The target is the outer membrane lipoprotein Blc.

Target sequence: MKNLSPLTIVDKVDLSRYLGNWYEIARYPNRFQKGCLKSRATYAMREDGRIAVINECTDEKTGKLRQAKGKAWVVDTTTNAKLKVSFFWPFSGDYWIVELGRDYEYAVIGHPKRTYLWILSRETVMGDDLFDAIVSRLAKQGYDPSRLIRTDHS

Starting binder sequence: EEFEEPVHPVSFQPRDEEDFREKKRLFEEVVRRYRPGTENERKRLAAIRPLAEAPTPEEFSRRLEAAQAFIEELDRQ

Backbone model:
């Protein structure tokens, strides 16, 4: 088994500011998003204290909305940057916020094994300078930037 | 006893025959390894078992919808 450096995460996240809509700017390929265009997520607080998750995309063949509803919960209350997400019991995934803009304008979601990666933004477009800086930092953390697929929302 | 999934899935519904076999395998693993400790967990596992036994993508899709609806109802209790 390969030894991986510990994944750096954000020191503290204000979850109330993290909620709302997020557009995918780029991601690693994964089988659950094959055929998805314009991927996006919406997060909202649930009455039970967990986070409601709605992931959406446009099906590339039919043009119709594809949607999945799930829930997320914090597993490290010190930072609020390590969450679990689940869309179908008993499955769950690690949702680690590894970067977060000062004004919550972008976020980078990673995984301790570097097997998944998402770059998210409040806007559908991210400037090249910011994108390149994010990619450079991720490469230093053991992610492979050549695997990233850019997501077009036009 | 963790059963891993990607953090941004859009659907467990299969897209084609290969995807059906891969997703069915996820549920086969749950049925094989999950050890329920409560009545609630036993009910959830029972709702999932038909997915591991589905013979076709079409049957898997129908059973997935039924299982998800049942589990969501349990979540509300």
């Amino acid at each position: 088994m390969k030894n991986l450096s510990p994944l750096t995460i954000v020191d503290k996240v204000d979850l109330s500011r993290y909620l709302g809509n997020w557009y995918e700017i780029a991601r690693y390929p994964n089988r659950f998003q094959k055929g998805c265009l314009k991927s996006r997520a919406t997060y909202a607080m649930r009455e039970d204290g967990r986070i409601a998750v709605i992931n959406e995309c446009t099906d590339e063949k039919t043009g119709k909305l594809r949607q999945a509803k799930g829930k997320a919960w914090v597993v490290d209350t010190t930072t609020n940057a390590k969450l679990k997400v689940s869309f179908f019991w008993p499955f769950s995934g690690d949702y680690w916020i590894v970067e977060l803009g000062r004004d919550y304008e972008y976020a980078v979601i990673g995984h301790p094994k570097r097997t998944y990666l998402w770059i998210l933004s409040r806007e559908t477009v991210m400037g090249d300078d910011l994108f390149d800086a994010i990619v450079s930092r991720l490469a230093k953390q053991g992610y492979d930037p050549s695997r990233l697929i850019r997501t077009d929302h036009s | 006893e963790e059963f891993e999934e990607p953090v941004h899935p859009v659907s467990f519904q299969p897209r084609d025959e290969e995807d059906f076999r891969e997703k069915k395998r996820l549920f086969e693993e749950v049925v094989r390894r999950y050890r329920p400790g409560t009545e609630n967990e036993r009910k959830r596992l029972a709702a999932i078992r038909p997915l591991a036994e589905a013979p076709t993508p079409e049957e898997f899709s129908r059973r997935l919808e039924a299982a998800q609806a049942f589990i969501e109802e349990l979540d509300r209790q």

All structures here are computed, and their effects on binding are predictions that no experiment has checked.

## Variant 1: His8 and Pro9

The binder receives isoleucine in place of His8 and glycine in place of Pro9. Both original loop residues hydrogen-bond to target Asn55; the histidine also lies against target Trp118, and the proline against Phe32 and Phe87.

The variant is predicted to bind better and becomes the best design so far. Ile8 keeps the Trp118 contact and Gly9 the backbone bond to Asn55, while binder Pro6 gains target Asn30 and Trp118. A more flexible loop may settle more easily among the aromatic rings, though neither edit can be credited alone.

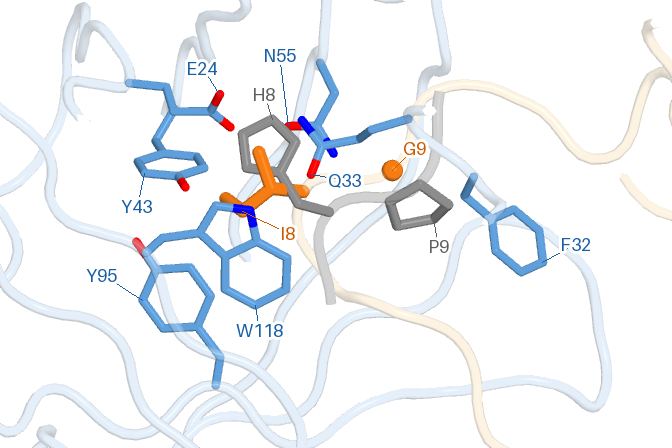
Isoleucine in place of His8 and glycine in place of Pro9 near target Phe32, Asn55 and Trp118, with old side chains gray, new ones orange and target residues blue. In every panel, a dashed line is a polar contact in that particular model; the description keeps to bonds found in a majority of the models.

## Variant 2: Phe3, Glu4 and Gly9

The binder's strand takes leucine in place of Phe3 and tyrosine in place of Glu4, and its loop alanine in place of Gly9. Phe3 covers target Pro90 and Phe91 and pairs with the Ser92 backbone; Glu4 and Gly9 hydrogen-bond to target His111 and Asn55, respectively.

These edits are predicted to impair binding. Ala9 keeps its bond, but Leu3 only grazes Phe91, and Tyr4 trades His111 for Phe91. The strand probably loses its anchorage.

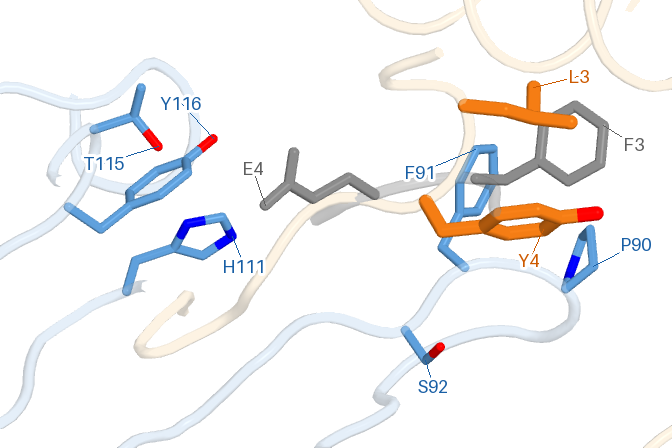
Leucine in place of Phe3 and tyrosine in place of Glu4, near target Phe91, Ser92 and His111.

## Variant 3: Lys23, Tyr34 and Ile48

This variant has arginine in place of Lys23 in the first helix, tryptophan in place of Tyr34 in a loop, and leucine in place of Ile48 in the second helix. The lysine touches target Phe32, and the others the target loop from Phe88 to Pro90.

The combination is computed to be unfavorable. Those contacts persist, and Arg23 bonds to the target's Arg31 backbone but sits near its Arg66. Charge repulsion may contribute, as may binder Phe3 leaving target Pro90.

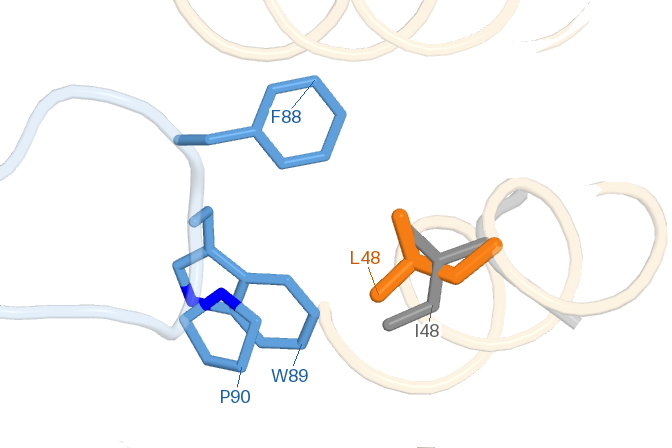
Leucine in place of Ile48, beside target Phe88, Trp89 and Pro90.

## Variant 4: Val7 and Glu22

Next come leucine in place of Val7 and histidine in place of Glu22. The loop valine nestles among target Val85, Gly93, Tyr95 and Trp118, whereas the first-helix glutamate hardly reaches target Arg31 and Lys34.

The design is predicted to bind worse. His22 meets Arg31, but Leu7 makes only glancing contacts, suggesting that the longer side chain fits this site poorly.

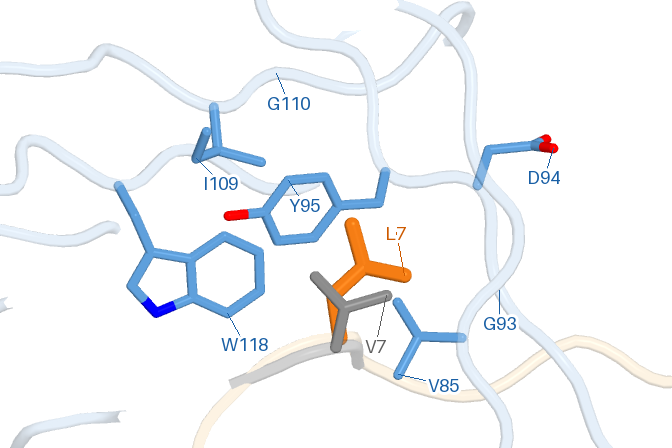
Leucine in place of Val7, near target Val85, Tyr95 and Trp118.

## Variant 5: Ile8 and Glu22

The edits are threonine in place of Ile8, which rests on target Trp118, and isoleucine in place of Glu22, at the fringe of target Arg31 and Lys34.

Together they are predicted to be deleterious. Thr8 still meets Trp118 and Ile22 stays peripheral, but binder Glu5 loses its hold on target Phe87. A smaller, polar residue may suit the aromatic surroundings of position 8 less well.

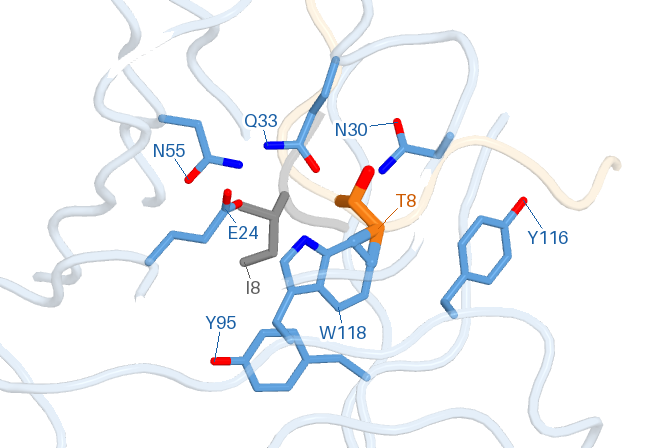
Threonine in place of Ile8, near target Tyr95 and Trp118.

## Variant 6: Arg15 and Leu26

Here the binder has asparagine in place of both Arg15 and Leu26. The loop arginine lies along target Lys34 and Arg66 and forms a salt bridge with Asp59; the first-helix leucine touches target Phe91.

The pair is predicted to be highly damaging. Asn15 only brushes target Arg31 and Lys34, while Asn26 remains against Phe91. Losing the salt bridge and setting an amide against a hydrophobic ring could both be costly.

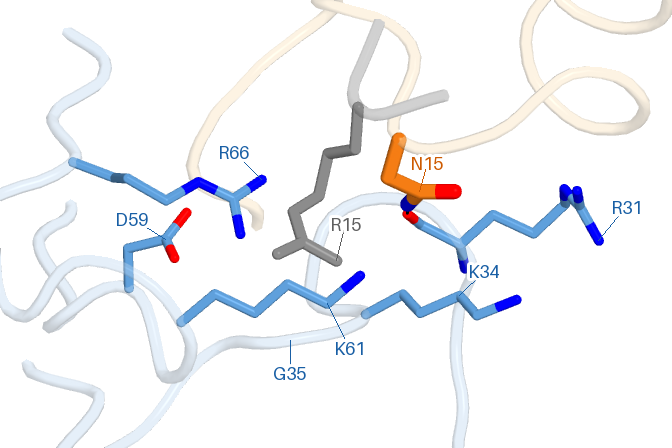
Asparagine in place of Arg15, near target Lys34, Asp59 and Arg66.

## Variant 7: Pro6 and Leu64

This design carries isoleucine in place of Pro6 and phenylalanine in place of Leu64. The loop proline contacts target Asn30, Phe32, Tyr116 and Trp118, and the third-helix leucine target Phe88.

It is predicted to bind worse. Phe64 retains Phe88, but Ile6 lies against target Ser92 and Gly93 instead. Proline's rigid ring plausibly helps steer the loop toward the aromatic residues.

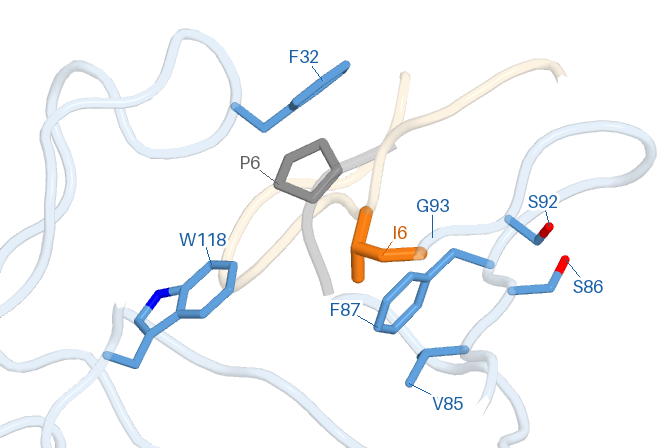
Isoleucine in place of Pro6, near target Phe32, Ser92 and Gly93.

## Variant 8: Glu5 and Ser11

The strand takes alanine in place of Glu5, and the loop asparagine in place of Ser11. Glu5 touches target Phe91 and bonds to the backbones of Phe87 and Ser92; Ser11 skims target Phe32, Arg66 and Ala68.

The edits are computed to be favorable, and both are carried forward. Ala5 keeps only the Ser92 backbone pairing, while Asn11 bonds to the target's Gln67 backbone and rests on Ala68. The gain may come from this new anchor, from no longer burying a charge, or from both.

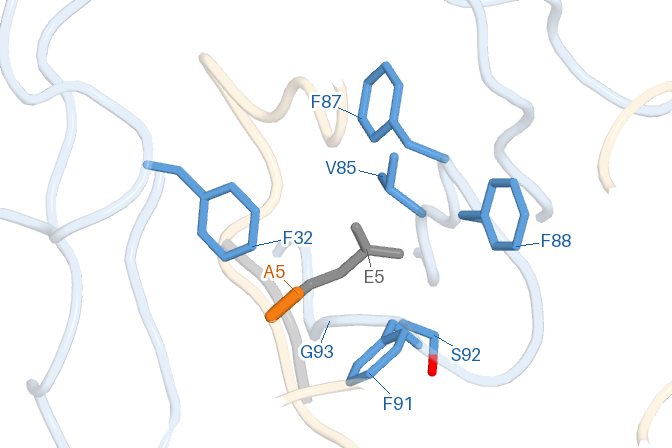
Alanine in place of Glu5, near target Phe87, Phe91 and Ser92.

## Variant 9: Val7 and Leu64

This variant puts proline in place of Val7, which contacts target Val85, Gly93, Asp94, Tyr95 and Trp118, and valine in place of Leu64, which touches target Phe88.

The change is predicted to be neutral and is not kept. Pro7 adds target Tyr116 to the valine's partners, and Val64 still reaches Phe88. Either both edits matter little or their effects cancel.

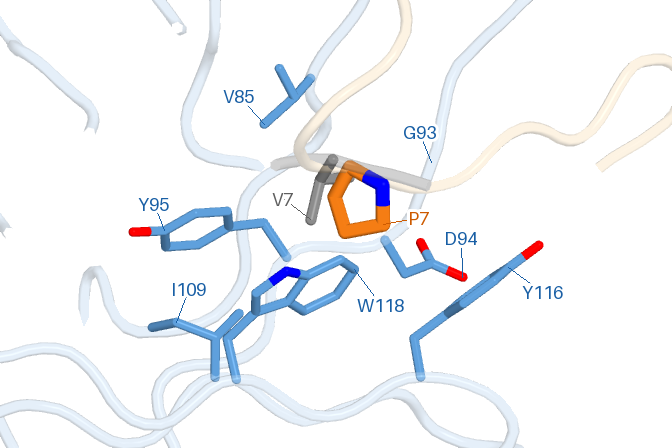
Proline in place of Val7, near target Tyr95, Tyr116 and Trp118.

## Variant 10: Glu41 and Ala67

The second helix receives aspartate in place of Glu41, and the third phenylalanine in place of Ala67. The originals just graze target Trp89 and Phe88, respectively.

The variant is predicted to bind far worse. Asp41 now presses against Trp89, Phe67 skims it, and binder Val10 loses target Phe32 and Phe87. A charge against the ring or crowding by phenylalanine might contribute, but the contacts do not clearly explain so large a loss.

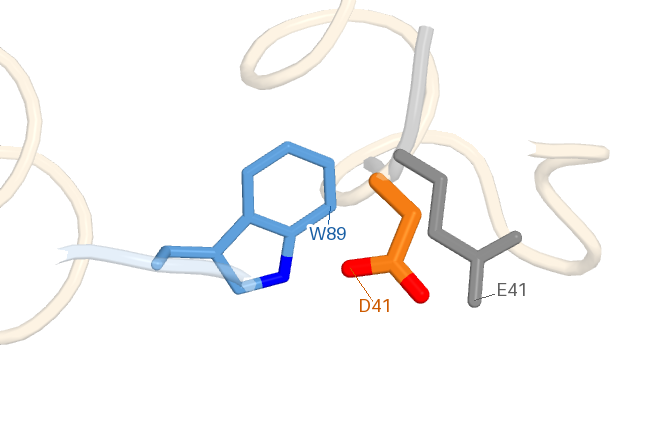
Aspartate in place of Glu41, beside target Trp89.

## Variant 11: Val7, Arg15 and Leu26

The binder gets glutamate in place of Val7, tyrosine in place of Arg15 and aspartate in place of Leu26. On the target, the valine's partners include Val85, Asp94 and Tyr95, the arginine's Lys34 and Arg66, and the leucine's Phe32 and Phe91.

This set is predicted to be strongly deleterious. Tyr15 bonds to target Glu60 and Asp26 pairs with target Arg31, but Glu7 loses target Trp118. Placing carboxylates against largely hydrophobic surfaces probably costs more than the new polar contacts return.

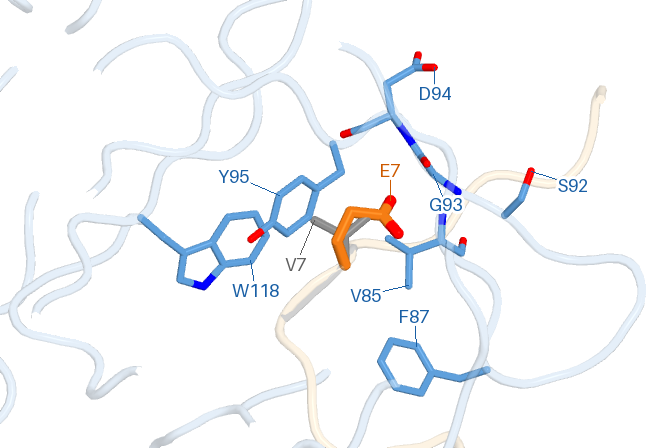
Glutamate in place of Val7, near target Val85, Asp94 and Tyr95.

## Variant 12: Glu4, Asp16 and Lys23

The edits are histidine in place of Glu4, serine in place of Asp16 and arginine in place of Lys23. Glu4 bonds to target His111, loop residue Asp16 forms a salt bridge with target Lys61, and Lys23 touches target Phe32.

The result is computed to be unfavorable. Arg23 keeps Phe32, but His4 scarcely touches the target and Ser16 has no lasting contact. The lost polar interactions are a likely cause.

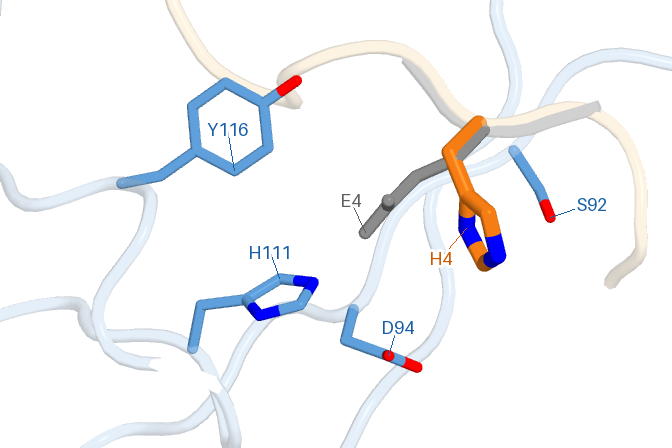
Histidine in place of Glu4, near target Asp94 and His111.

## Variant 13: Phe12, Arg44 and Leu51

This design has lysine in place of Phe12 in the loop, with isoleucine in place of Arg44 and phenylalanine in place of Leu51 in the second helix. Phe12 sits among target Phe32, Phe87, Phe88 and Phe91; Arg44 lies on target Trp89, and Leu51 on Phe88.

The edits are predicted to impair binding severely. The helix positions keep their partners, but Lys12 retains only Phe88 and a bond to the Phe87 backbone. Exchanging a ring for a charge within an aromatic cluster is the likeliest problem.

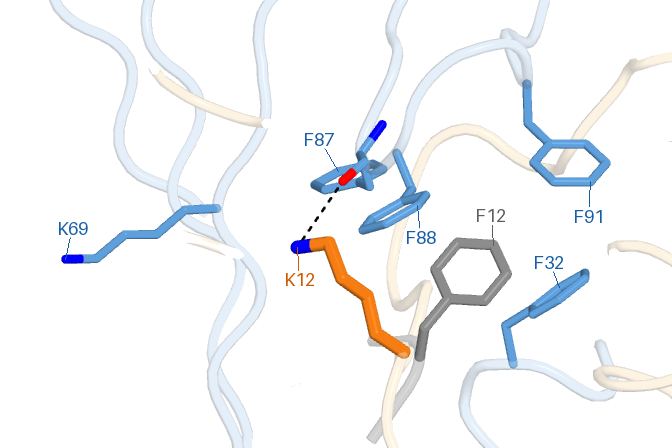
Lysine in place of Phe12, among target Phe32, Phe87, Phe88 and Phe91.

## Variant 14: Glu1 and Asn11

Here there is tyrosine in place of Glu1, which has no stable target partner, and lysine in place of Asn11, which bonds to the target's Gln67 backbone and touches Ala68.

The variant is predicted to bind worse. Tyr1 merely brushes target Ser92, while Lys11 lies along target Arg66 and Gln67 without the hydrogen bond. A neutral amide seems better suited to this spot beside an arginine.

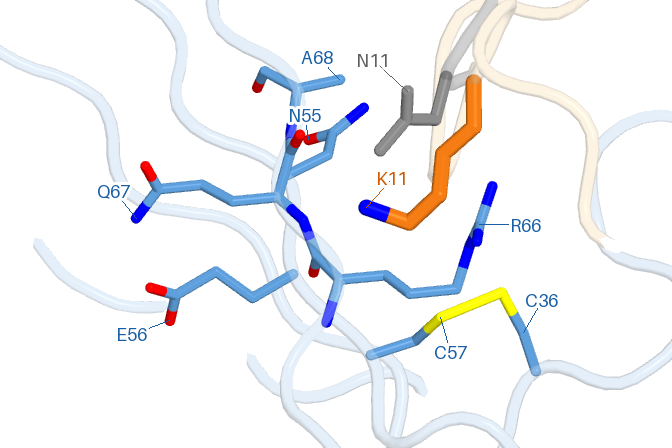
Lysine in place of Asn11, near target Arg66, Gln67 and Ala68.

## Variant 15: Phe3, Arg15 and Arg44

The binder takes alanine in place of Phe3, lysine in place of Arg15 and isoleucine in place of Arg44. Phe3 engages target Pro90, Phe91 and Ser92; Arg15 bonds to the target's Lys34 backbone and touches Arg66; Arg44 meets target Trp89.

The combination is predicted to be very damaging. Ile44 stays on Trp89, but Ala3 only grazes Ser92, and Lys15 touches Lys34 without the bond. Loosening the strand and the loop together may explain the result.

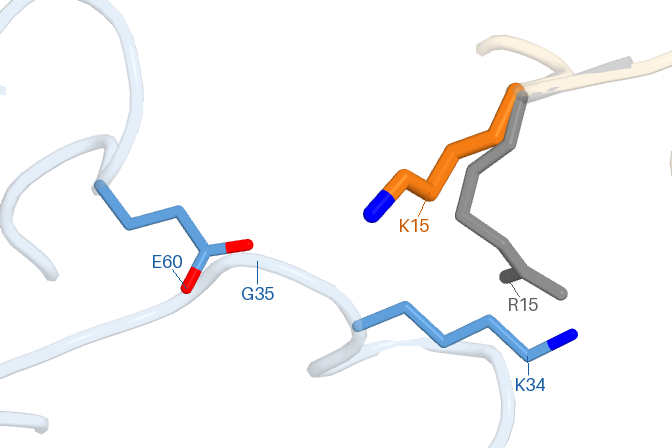
Lysine in place of Arg15 near target Lys34, Gly35 and Glu60, with the old binder overlaid on the new pose.

## Variant 16: Phe27 and Arg44

This variant has tyrosine in place of Phe27, which contacts target Phe88 and Phe91 from the first helix, and phenylalanine in place of Arg44, which lies on target Trp89.

It is computed to be highly unfavorable. Phe44 spreads across target Phe88 through Phe91, Tyr27 loses Phe91, and the binder shifts, breaking its strand pairing with target Ser92. The altered packing around this loop appears to pull the binder out of register.

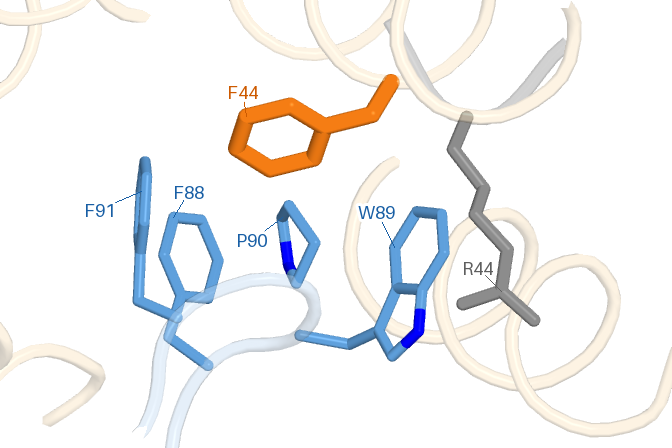
Phenylalanine in place of Arg44, beside target Phe88, Trp89, Pro90 and Phe91.

## Variant 17: Val7, Val10 and Glu22

The edits are proline in place of Val7 and alanine in place of both Val10 and Glu22. Val7 occupies the site around target Tyr95 and Trp118; loop residue Val10 touches target Phe32 and Phe87 and bonds to Asn55; Glu22 skims target Lys34.

These are predicted to improve binding, giving a new best design so far. Pro7 adds target Tyr116, Ala10 keeps both phenylalanines, and the Asn55 bond passes to binder Gly9. A stiffer, less bulky loop may fit better, although Pro7 brings no net gain alongside Val64 in variant 9 and cannot take sole credit.

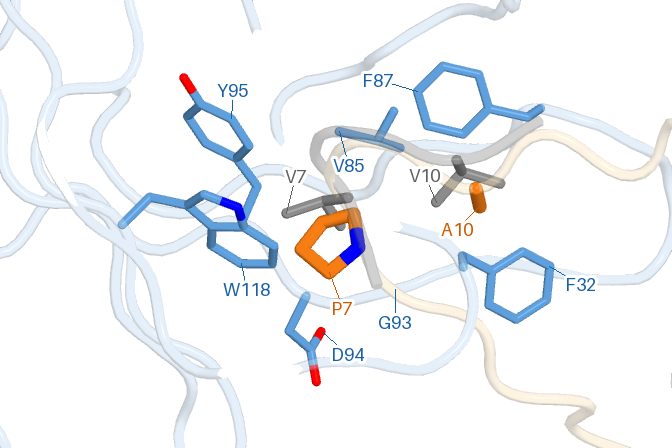
Proline in place of Val7 and alanine in place of Val10, near target Phe32, Phe87, Tyr95 and Trp118.

## Variant 18: Ile48 and Leu51

The second helix receives aspartate in place of Ile48, which touches target Trp89, and methionine in place of Leu51, which touches target Phe88.

The pair is predicted to be tolerated, with little change, and is not adopted. Both contacts survive. Methionine is a plausible hydrophobic stand-in, and position 48 may be exposed enough to accept a charge.

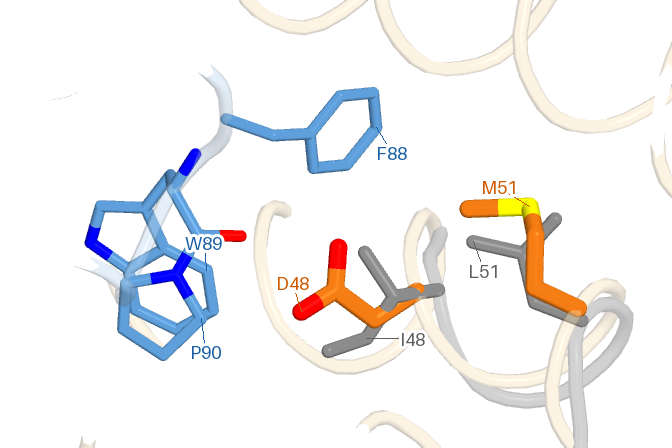
Aspartate in place of Ile48 and methionine in place of Leu51, beside target Phe88 and Trp89.

## Variant 19: Ala5 and Leu51

This design has glycine in place of Ala5, which touches target Phe91 and pairs with Ser92, and alanine in place of Leu51, which rests on target Phe88.

It is predicted to bind worse. Gly5 keeps only the backbone pairing, and Ala51 no longer holds a target contact. Both edits remove hydrophobic surface, and glycine may also loosen the strand.

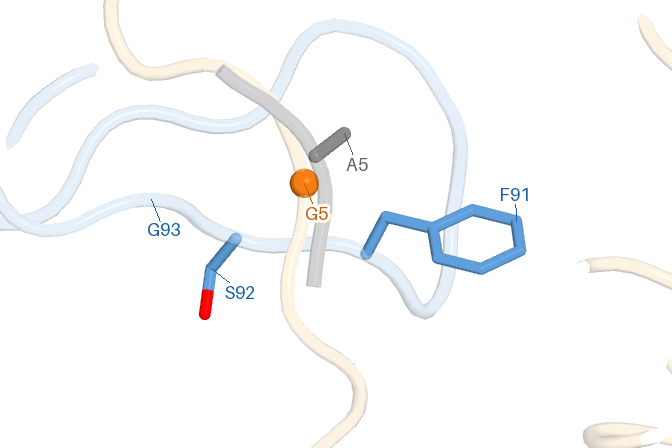
Glycine in place of Ala5, near target Phe91, Ser92 and Gly93.

## What the predictions favor

The best design overall is variant 17, which is predicted to bind far better than the starting binder and has a confidently modeled interface. It accumulates Ala5, Pro7, Ile8, Gly9, Ala10, Asn11 and Ala22.

Final binder sequence: EEFEAPPIGANFQPRDEEDFRAKKRLFEEVVRRYRPGTENERKRLAAIRPLAEAPTPEEFSRRLEAAQAFIEELDRQ

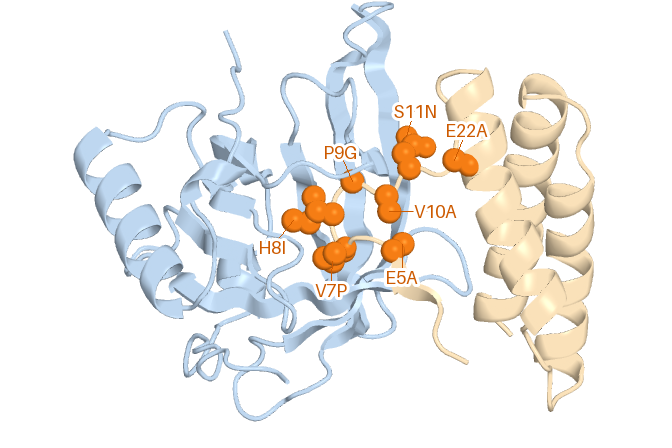
The final complex, with the target pale blue, the binder pale orange and side chains that differ from the start as orange spheres.

The predictions favor a short binder strand paired with target Ser92, with an aromatic ring at position 3, glutamate at 4 and alanine at 5. The following loop does best with compact, nonpolar residues: prolines at 6 and 7 and isoleucine at 8 against target Tyr95, Tyr116 and Trp118, then small residues at 9 and 10. Binder Asn11 and Arg15 supply hydrogen bonds to the target backbone, while Phe12 joins its cluster of phenylalanines. Hydrophobic side chains at binder positions 26, 27 and 51 cover target Phe88 and Phe91.

Because edits come in groups, these preferences are inferences. The models disfavor charges at binder positions 7, 12 and 26, shorter side chains at 3 and 15, and extra bulk around the target's Phe88 to Phe91 loop. Every variant that replaces binder Arg44 with a hydrophobic residue is also predicted to bind far worse, so the predictions favor leaving that arginine against target Trp89.